Substitutions in a nanobody against a DUF4253 domain-containing protein

A tryptophan on a beta strand was the most distinctive residue of this site on the target, a DUF4253 domain-containing protein. Around it lay other hydrophobic side chains, helices, loops and several acidic residues. The binder was a nanobody (VHH) of 123 residues.

Target sequence: MEWTAAIADLDAAGFPMLCALTPYGDAVFNQRQMPLLLAELDRLPAACGGEWVAQARELCQVVERGSHLYLWFLGD

Starting nanobody: QVQLVETGGGLVQAGGSLRLSCAASGSTFSSYPMGWFRQAPGKEREFVATISRSRGSAYYADSVKGRFTISRDNGKNMVYLQMHSLKPEDTAIYYCAAAKDFLSDHPAGYDYWGQGTQVTVSS

Folding the sequences together gives this model.
Amino acid sequence: MEWTAAIADLDAAGFPMLCALTPYGDAVFNQRQMPLLLAELDRLPAACGGEWVAQARELCQVVERGSHLYLWFLGD
Amino acid sequence: QVQLVETGGGLVQAGGSLRLSCAASGSTFSSYPMGWFRQAPGKEREFVATISRSRGSAYYADSVKGRFTISRDNGKNMVYLQMHSLKPEDTAIYYCAAAKDFLSDHPAGYDYWGQGTQVTVSS
């Protein structure tokens, strides 16, 4: 999972939603949380970026515009 | 980088059971969360179930909870959908899908798709 390594050193004060992600559990976000998650993704340092960020942003926009949709980060 | 092929569809009577299989080939199968979607004629592709890489978590659409079970066998690169108590409303083409990093109950969360297998439930 690309996102686990990328977010490992983020400050929780600046990235409360991303820092809640874990490879050992699941995180579930509803459509109302998408603007906040998008803002965190937009604030990521370039060193944390990559294809996963672009994919995450695109999916957040789809979920935000939808009806009763969710976004999941499924761990193991 | 992963190819998905669904099998096991067919005609079944209402109340019956069917097991769908999804064979994965290509890259490391165990690296992907997997899901099932379905599409009835004239409707959009709808979420059915998803499973984490290690089988630790599974999520289901409300319409199939208690009747369908998703499972996976990482040693054989297979994902399964066991369907019980089938209803005519379950008639659809069923698609296996794989995600890289994130999932959703929307199709946009999935990066790789099979070609689908038809399930027809007669009343």
């Amino acid at each position: 999972m690309e996102w686990t390594a990328a977010i490992a050193d983020l400050d929780a004060a600046g990235f409360p939603m991303l820092c809640a992600l874990t490879p050992y559990g699941d995180a579930v976000f509803n459509q109302r949380q998408m603007p906040l998650l998008l803002a965190e993704l937009d604030r990521l340092p370039a060193a944390c970026g990559g294809e996963w960020v672009a994919q995450a942003r695109e999916l957040c926009q789809v979920v935000e515009r939808g009806s009763h949709l969710y976004l999941w980060f499924l761990g193991d | 980088q992963v190819q998905l092929v669904e099998t096991g569809g067919g005609l079944v009577q209402a109340g019956g059971s069917l097991r769908l299989s999804c064979a994965a080939s290509g890259s490391t199968f165990s690296s992907y969360p997997m899901g099932w979607f379905r599409q009835a004629p004239g409707k959009e592709r709808e979420f059915v179930a998803t499973i984490s890489r290690s089988r630790g978590s599974a999520y289901y659409a409300d319409s199939v909870k208690g009747r369908f079970t998703i499972s996976r066998d990482n040693g054989k690169n297979m994902v399964y959908l066991q369907m019980h108590s089938l209803k005519p409303e379950d008639t659809a083409i069923y698609y296996c899908a794989a995600a890289k990093d994130f999932l959703s109950d929307h199709p946009a969360g999935y990066d790789y798709w099979g070609q689908g297998t038809q399930v027809t439930v007669s009343s």

Every structure, and every rise, fall or lack of change in binding, was a computed estimate rather than a measurement. Residues were numbered sequentially along each chain, without an antibody numbering scheme. Each step was compared with the reference, the best design up to that point, and replaced it only if it did better. The starting nanobody had no reliable predicted position on the target.

Step 1. With S54R in CDR2 and D105N in CDR3, computed binding went up, and a defined complex appeared. The binder's Asn105 hydrogen-bonded to the backbone of target His68 and Tyr70 and lay against Leu69 and Trp72, while Arg54 only grazed target Asp76. An amide can both donate and accept hydrogen bonds, which may suit exposed backbone better than a carboxylate does. The two contributions could not be separated, and the pair became the reference.

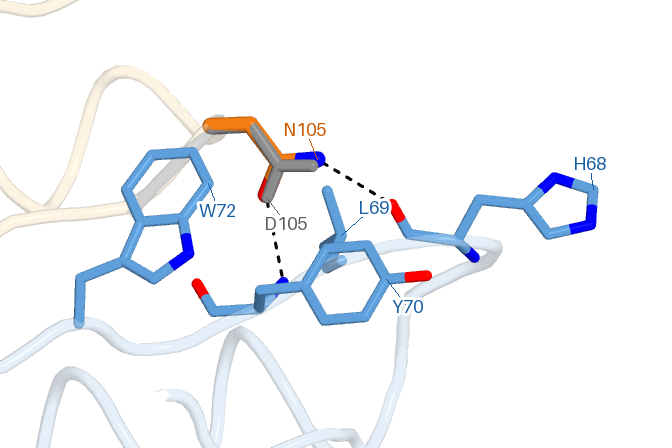
D105N, with the old side chain in gray, the new one in orange, and target His68, Leu69, Tyr70 and Trp72 in blue. These views use one predicted model apiece and draw its polar contacts as dashes; the description keeps to bonds found in a majority of the models.

Step 2. D101N and F102H, both in CDR3, sent computed binding sharply up. Asp101 had contacted target Glu2 and Trp3, with its charge close to that of Glu2. Neutral Asn101 instead rested on Trp52 and hydrogen-bonded to Gln55. Phe102 had lain among Trp3, Trp52, Ala56 and Phe73, whereas His102 made a backbone hydrogen bond to Trp72, and the binder's Leu103 moved onto Gln55, Ala56 and Leu59. Relief of charge repulsion and this rearrangement may both have helped. Both substitutions were kept.

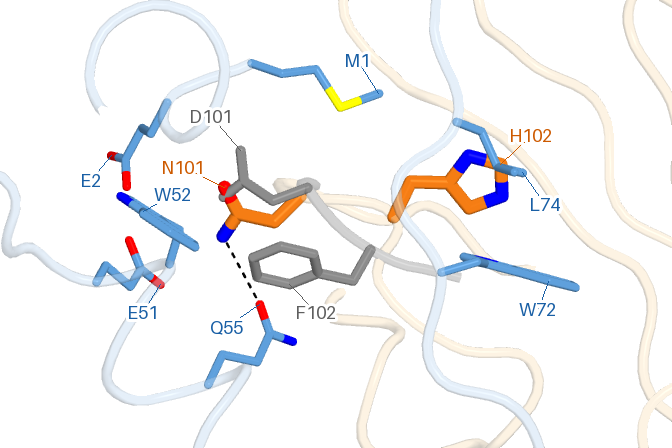
D101N and F102H, shown with target Glu2, Trp52, Gln55 and Trp72.

Step 3. Computed binding after T50V in CDR2 and N101E in CDR3 went down. Valine touched target Trp72 just as threonine had. Glu101 reached the backbone of Glu2, but it gave up the hydrogen bond to Gln55 and brought two negative charges together again, the likelier cause of the decline.

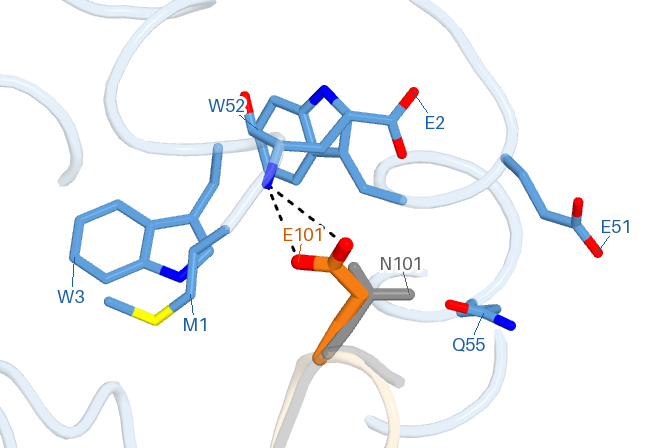
N101E, shown with target Glu2, Glu51, Trp52 and Gln55.

Step 4. Y59S in CDR2 and L103P in CDR3 took computed binding steeply down. Tyr59 had hydrogen-bonded to target Asp26 and covered Trp72 and Leu74, and the short serine held none of these contacts. Pro103 kept the backbone pairing with Trp72 but left the helix bearing Gln55, Ala56 and Leu59, and the nanobody shifted on the target. Either loss could have mattered.

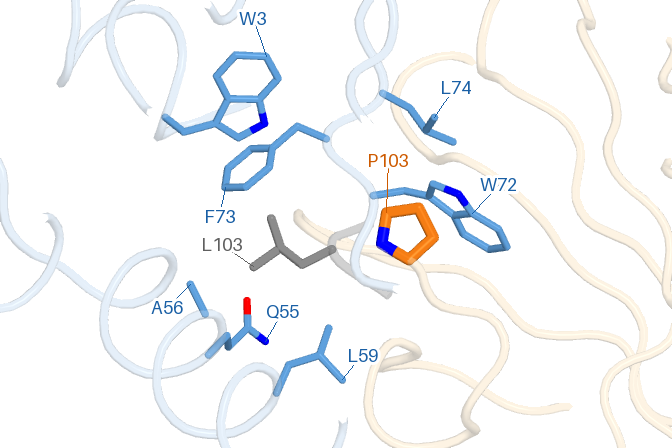
L103P, shown with target Gln55, Ala56, Leu59, Trp72 and Leu74.

Step 5. When R55Y in CDR2 was paired with G109F in CDR3, computed binding went far down, and no reliable complex remained. The binder's Arg55 had made no lasting contact, and Gly109 had only brushed target Gln55 and Leu59. A ring in place of glycine may have crowded the helix or strained the loop, but the contacts gave no firm explanation.

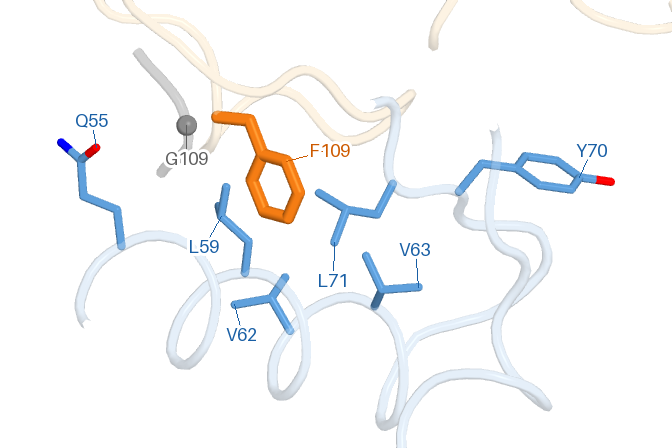
G109F, shown with target Gln55, Leu59, Val62 and Val63.

Step 6. For G109Y and D111N in CDR3, computed binding went down by a wide margin. Tyr109 settled on target Leu59, and Asn111 removed a negative charge near Glu51, both apparently useful changes. However, the binder's Lys100 lost its salt bridge to Glu51, Asn101 left Trp52, and Leu103 left Gln55. As in step 5, bulk at position 109 may have disturbed the loop.

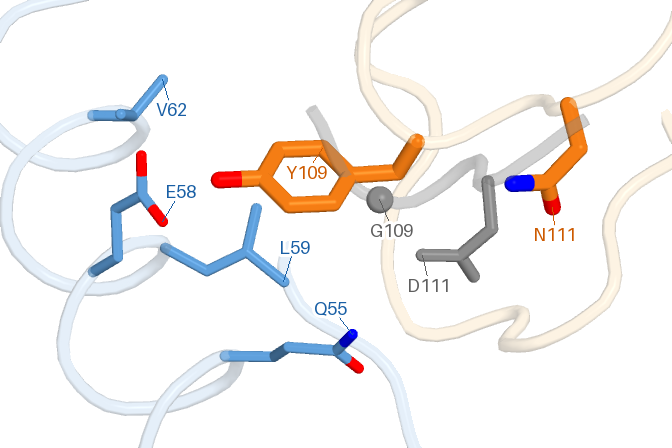
G109Y and D111N, shown with target Gln55, Glu58, Leu59 and Val62.

Step 7. H102F and L103F put two phenyl rings side by side in CDR3, and computed binding went down heavily. Phe102 lay on target Trp52, Gln55, Ala56 and Phe73, partly where Leu103 had been, while Phe103 turned toward Trp72 and Leu74. The binder's Phe47 and Thr50 both lost their hold on Trp72, suggesting that the rings fitted at the expense of the surrounding interface.

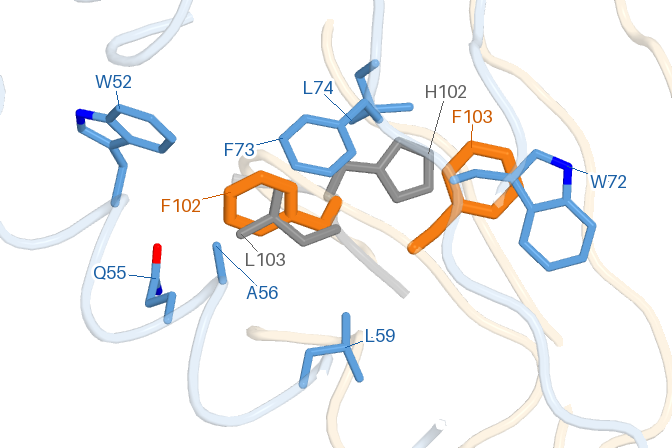
H102F and L103F, shown with target Trp52, Ala56, Trp72, Phe73 and Leu74.

Step 8. The combination of Y59S in CDR2 and N101K in CDR3 drove computed binding far down and left no dependable model of the complex. It removed the tyrosine that spanned target Asp26, Trp72 and Leu74, along with the amide that bonded to Gln55. This second large fall with Y59S hinted that the tyrosine mattered, although it was never changed alone.

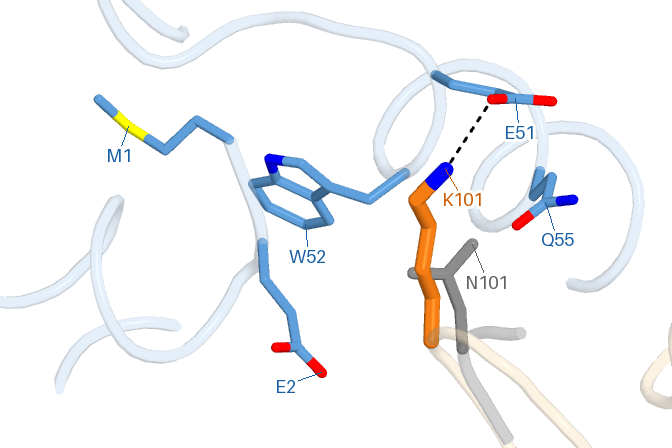
N101K, shown with target Glu2, Glu51, Trp52 and Gln55.

Step 9. Following L103W and A108N in CDR3, computed binding went markedly down. Trp103 spread over target Trp3, Trp52, Gln55, Leu59 and Phe73 and retained the backbone pairing with Trp72. Position 108 exchanged a backbone hydrogen bond to Gln55 for a bond to Glu58. Meanwhile the binder's Lys100, Asn101 and His102 lost their contacts with Glu51, Trp52 and Trp72, respectively, so the large ring may have displaced its neighbours.

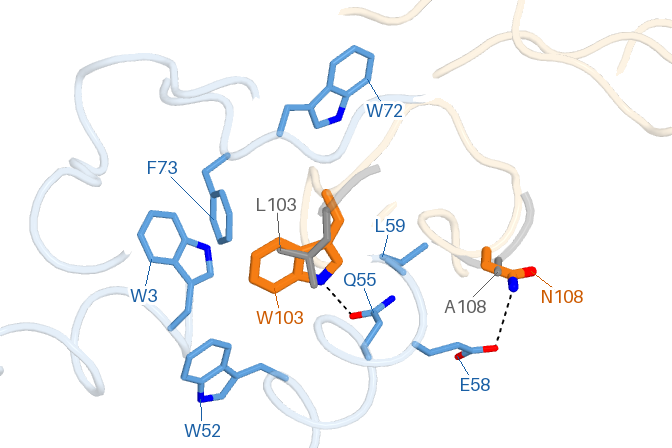
L103W and A108N, shown with target Trp3, Trp52, Gln55, Glu58, Leu59 and Phe73.

Step 10. H102E was made alone in CDR3, and computed binding went up. Where histidine had offered a backbone hydrogen bond to target Trp72, glutamate lay against Gln55, Ala56, Leu71 and Phe73 and hydrogen-bonded to the backbone of Ala56. Its flexible stem and polar tip plausibly suited this space between helix and strand. Leu103 left Gln55 and Ala56, while in CDR2 Arg54 gained a salt bridge to Asp76, Ser57 bonded to Asp26, and Tyr59 reached Val28. This design became the reference.

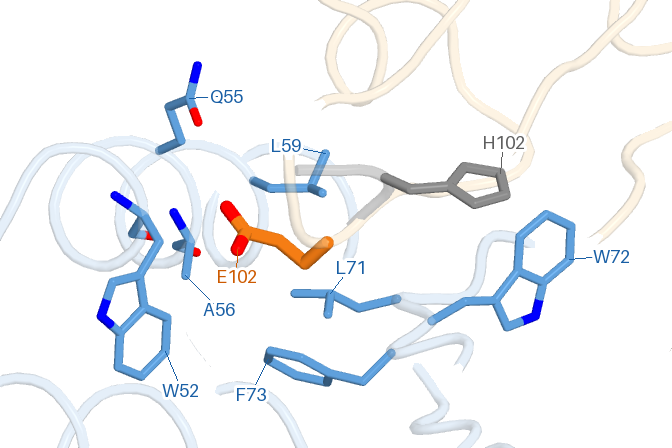
H102E, shown with target Gln55, Ala56, Leu71, Trp72 and Phe73.

Step 11. With E102I and Y110L in CDR3, computed binding went a long way down. Ile102 contacted target Ala56, Leu59, Leu71 and Phe73 but could not replace the hydrogen bond to Ala56. Leu110 lost the faint contact that tyrosine had made with Trp72. Hydrophobic packing alone may have been insufficient at 102, though the change at 110 could also have contributed.

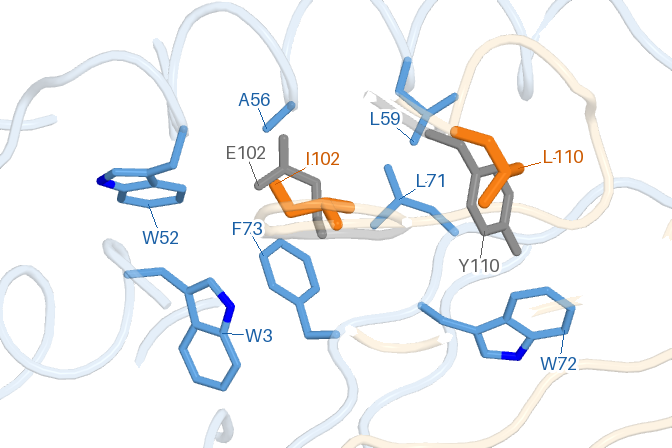
E102I and Y110L, shown with target Ala56, Leu59, Leu71, Trp72 and Phe73.

Step 12. The single CDR2 substitution R54M brought computed binding sharply down. Methionine still lay against target Asp76, but it was uncharged and the salt bridge disappeared. Farther away, the binder's Tyr59, Ser104 and Ala108 lost contact with Val28, Leu59 and Val62, respectively. A positive charge beside this acidic end of the target therefore appeared valuable.

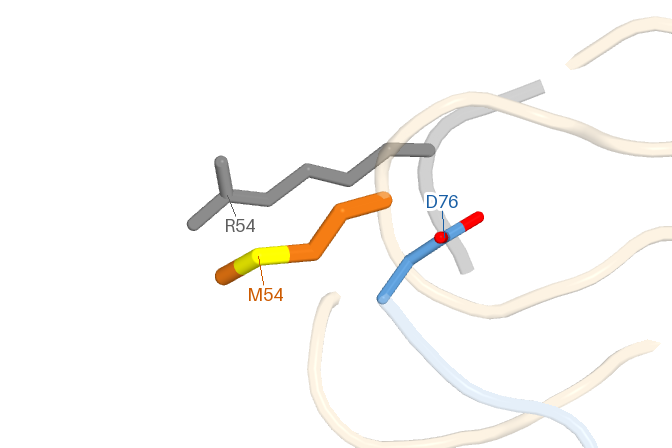
R54M, shown with target Asp76.

Step 13. S104A and Y110F, which removed two hydroxyl groups from CDR3, left computed binding essentially unchanged. Ser104 had touched target Leu59 and hydrogen-bonded to the backbone of Tyr70, whereas alanine only skimmed that surface. Phe110 made no lasting contact. Neither hydroxyl seemed essential, and the reference stayed in place.

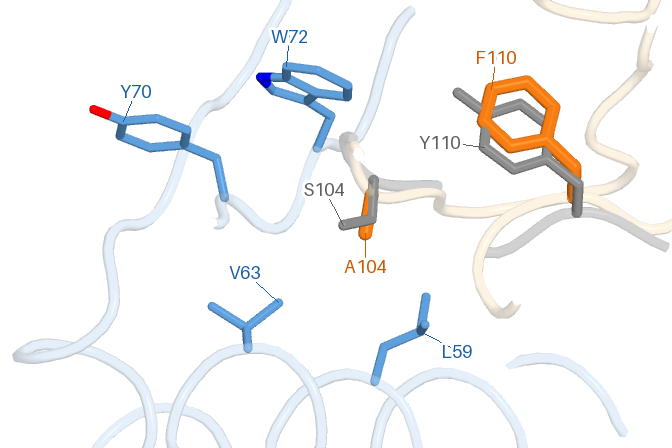
S104A and Y110F, shown with target Leu59, Val63, Tyr70 and Trp72.

Step 14. After K100H and N105F in CDR3, computed binding went far down, with no trustworthy placement of the nanobody. Lys100 had formed a salt bridge with target Glu51, and Asn105 had bonded to the backbone of His68 and Tyr70. A phenyl ring cannot make such hydrogen bonds, but this pair did not show which substitution was responsible.

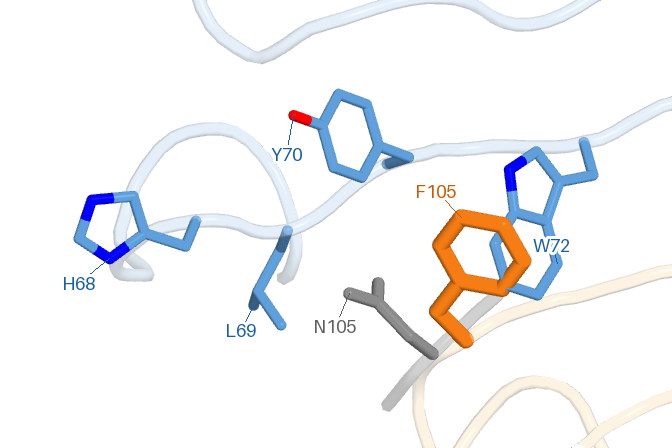
N105F, with the variant laid onto the earlier design's pose, shown with target His68, Leu69, Tyr70 and Trp72.

Step 15. P33F in CDR1 and N105Y in CDR3 pushed computed binding steeply down, again without a reliable complex. Pro33 had scarcely touched target Leu74, though a larger residue there could have caused crowding. All three designs with aspartate, phenylalanine or tyrosine at 105 lacked a defined pose, which pointed to a need for the small amide without proving it.

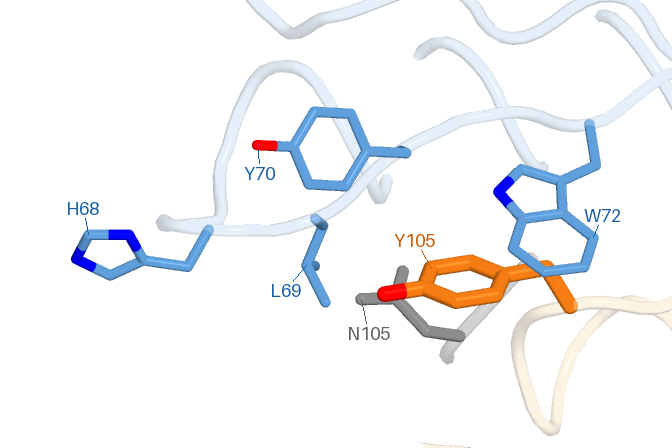
N105Y, shown with target His68, Leu69, Tyr70 and Trp72.

Step 16. With R54K in CDR2 and K100M in CDR3, computed binding held about level, and neither was adopted. Lys54 stayed against target Asp76 without a salt bridge, and Met100 lost the bridge to Glu51, merely brushing Met1. Taken with step 12, this suggested that positive charge at 54 mattered more than a particular ion pair. The bridge from 100 looked dispensable, which cast further suspicion on N105F in step 14.

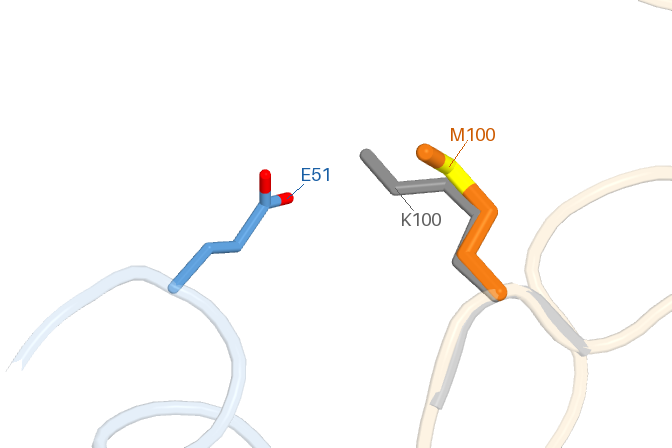
K100M, shown with target Glu51.

Step 17. S31T in CDR1 made no real difference to computed binding and was not kept. Neither serine nor threonine had a lasting contact with the target, consistent with a position outside the interface.

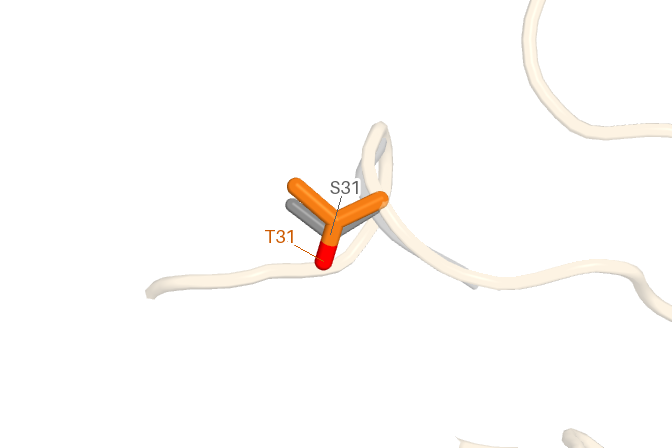
S31T, with no target residue close enough to be drawn.

Step 18. R53V in CDR2 together with G109A in CDR3 moved computed binding down. Arg53 had rested on target Met1 and formed a salt bridge with Asp76. Valine barely reached either, and the neighbouring Arg54 also lost its packing against Asp76. Ala109 gained contact with Leu59, but Ser104 lost it. Both the missing charge and the added methyl group could have contributed.

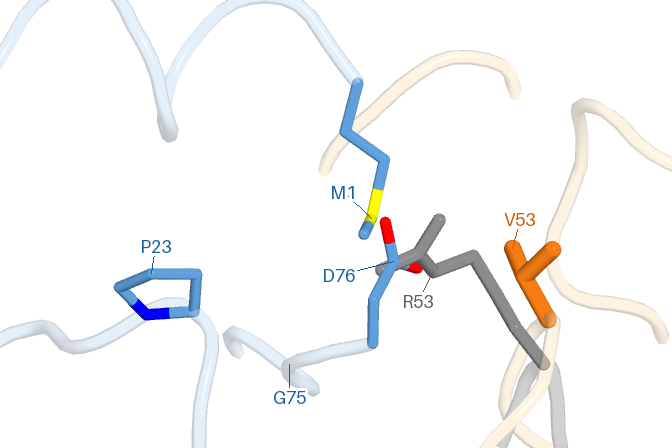
R53V, shown with target Met1, Pro23, Gly75 and Asp76.

Step 19. S104A in CDR3, this time alone, left computed binding about the same. The hydrogen bond to the backbone of target Tyr70 again disappeared, and alanine lightly touched Leu59, Val63, Tyr70 and Trp72. As step 13 had implied, either small side chain was acceptable, and the reference kept its serine.

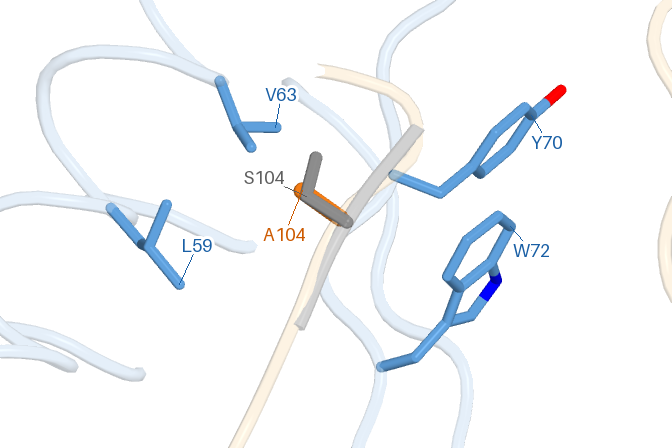
S104A, shown with target Leu59, Val63, Tyr70 and Trp72.

The best design overall came from step 10 and differed from the start by S54R, D101N, F102E and D105N. Its computed binding was far above that of the starting nanobody, and its interface was predicted with confidence.

Final nanobody: QVQLVETGGGLVQAGGSLRLSCAASGSTFSSYPMGWFRQAPGKEREFVATISRRRGSAYYADSVKGRFTISRDNGKNMVYLQMHSLKPEDTAIYYCAAAKNELSNHPAGYDYWGQGTQVTVSS

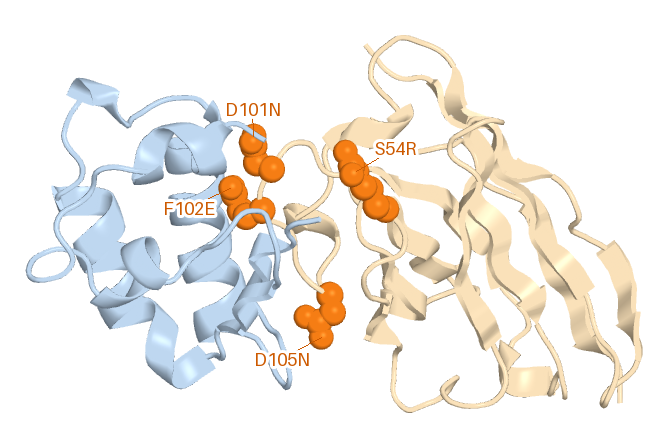
The whole final complex, with the target in pale blue, the binder in pale orange, and the side chains that differ from the start as orange spheres.

The predictions favored a binder that surrounded target Trp72, using Phe47, Thr50, Tyr59, Leu103 and Asn105, with Leu103 also pairing with its backbone. In CDR3 they favored a neutral amide at 101 near target Glu2, glutamate at 102 between Ala56 and Phe73, leucine at 103, and a small amide at 105 for the backbone of His68 and Tyr70. In CDR2 they favored positive charge at 54, and probably at 53, facing target Asp76, plus a tyrosine at 59 reaching Asp26. The clearest evidence concerned 54 and 102, which were each changed alone, while the other preferences rested on paired substitutions.

Binder positions 31 and 104 tolerated conservative changes, as did 110 with phenylalanine and 100 with methionine within their pairs. The changes to avoid, by these predictions, were loss of the charge at 54, an acid at 101, serine at 59, proline at 103, purely hydrophobic residues at 102, and aromatic rings at 103, 105 or 109. Several of those rings made new contacts, yet computed binding went down as neighbouring residues lost theirs.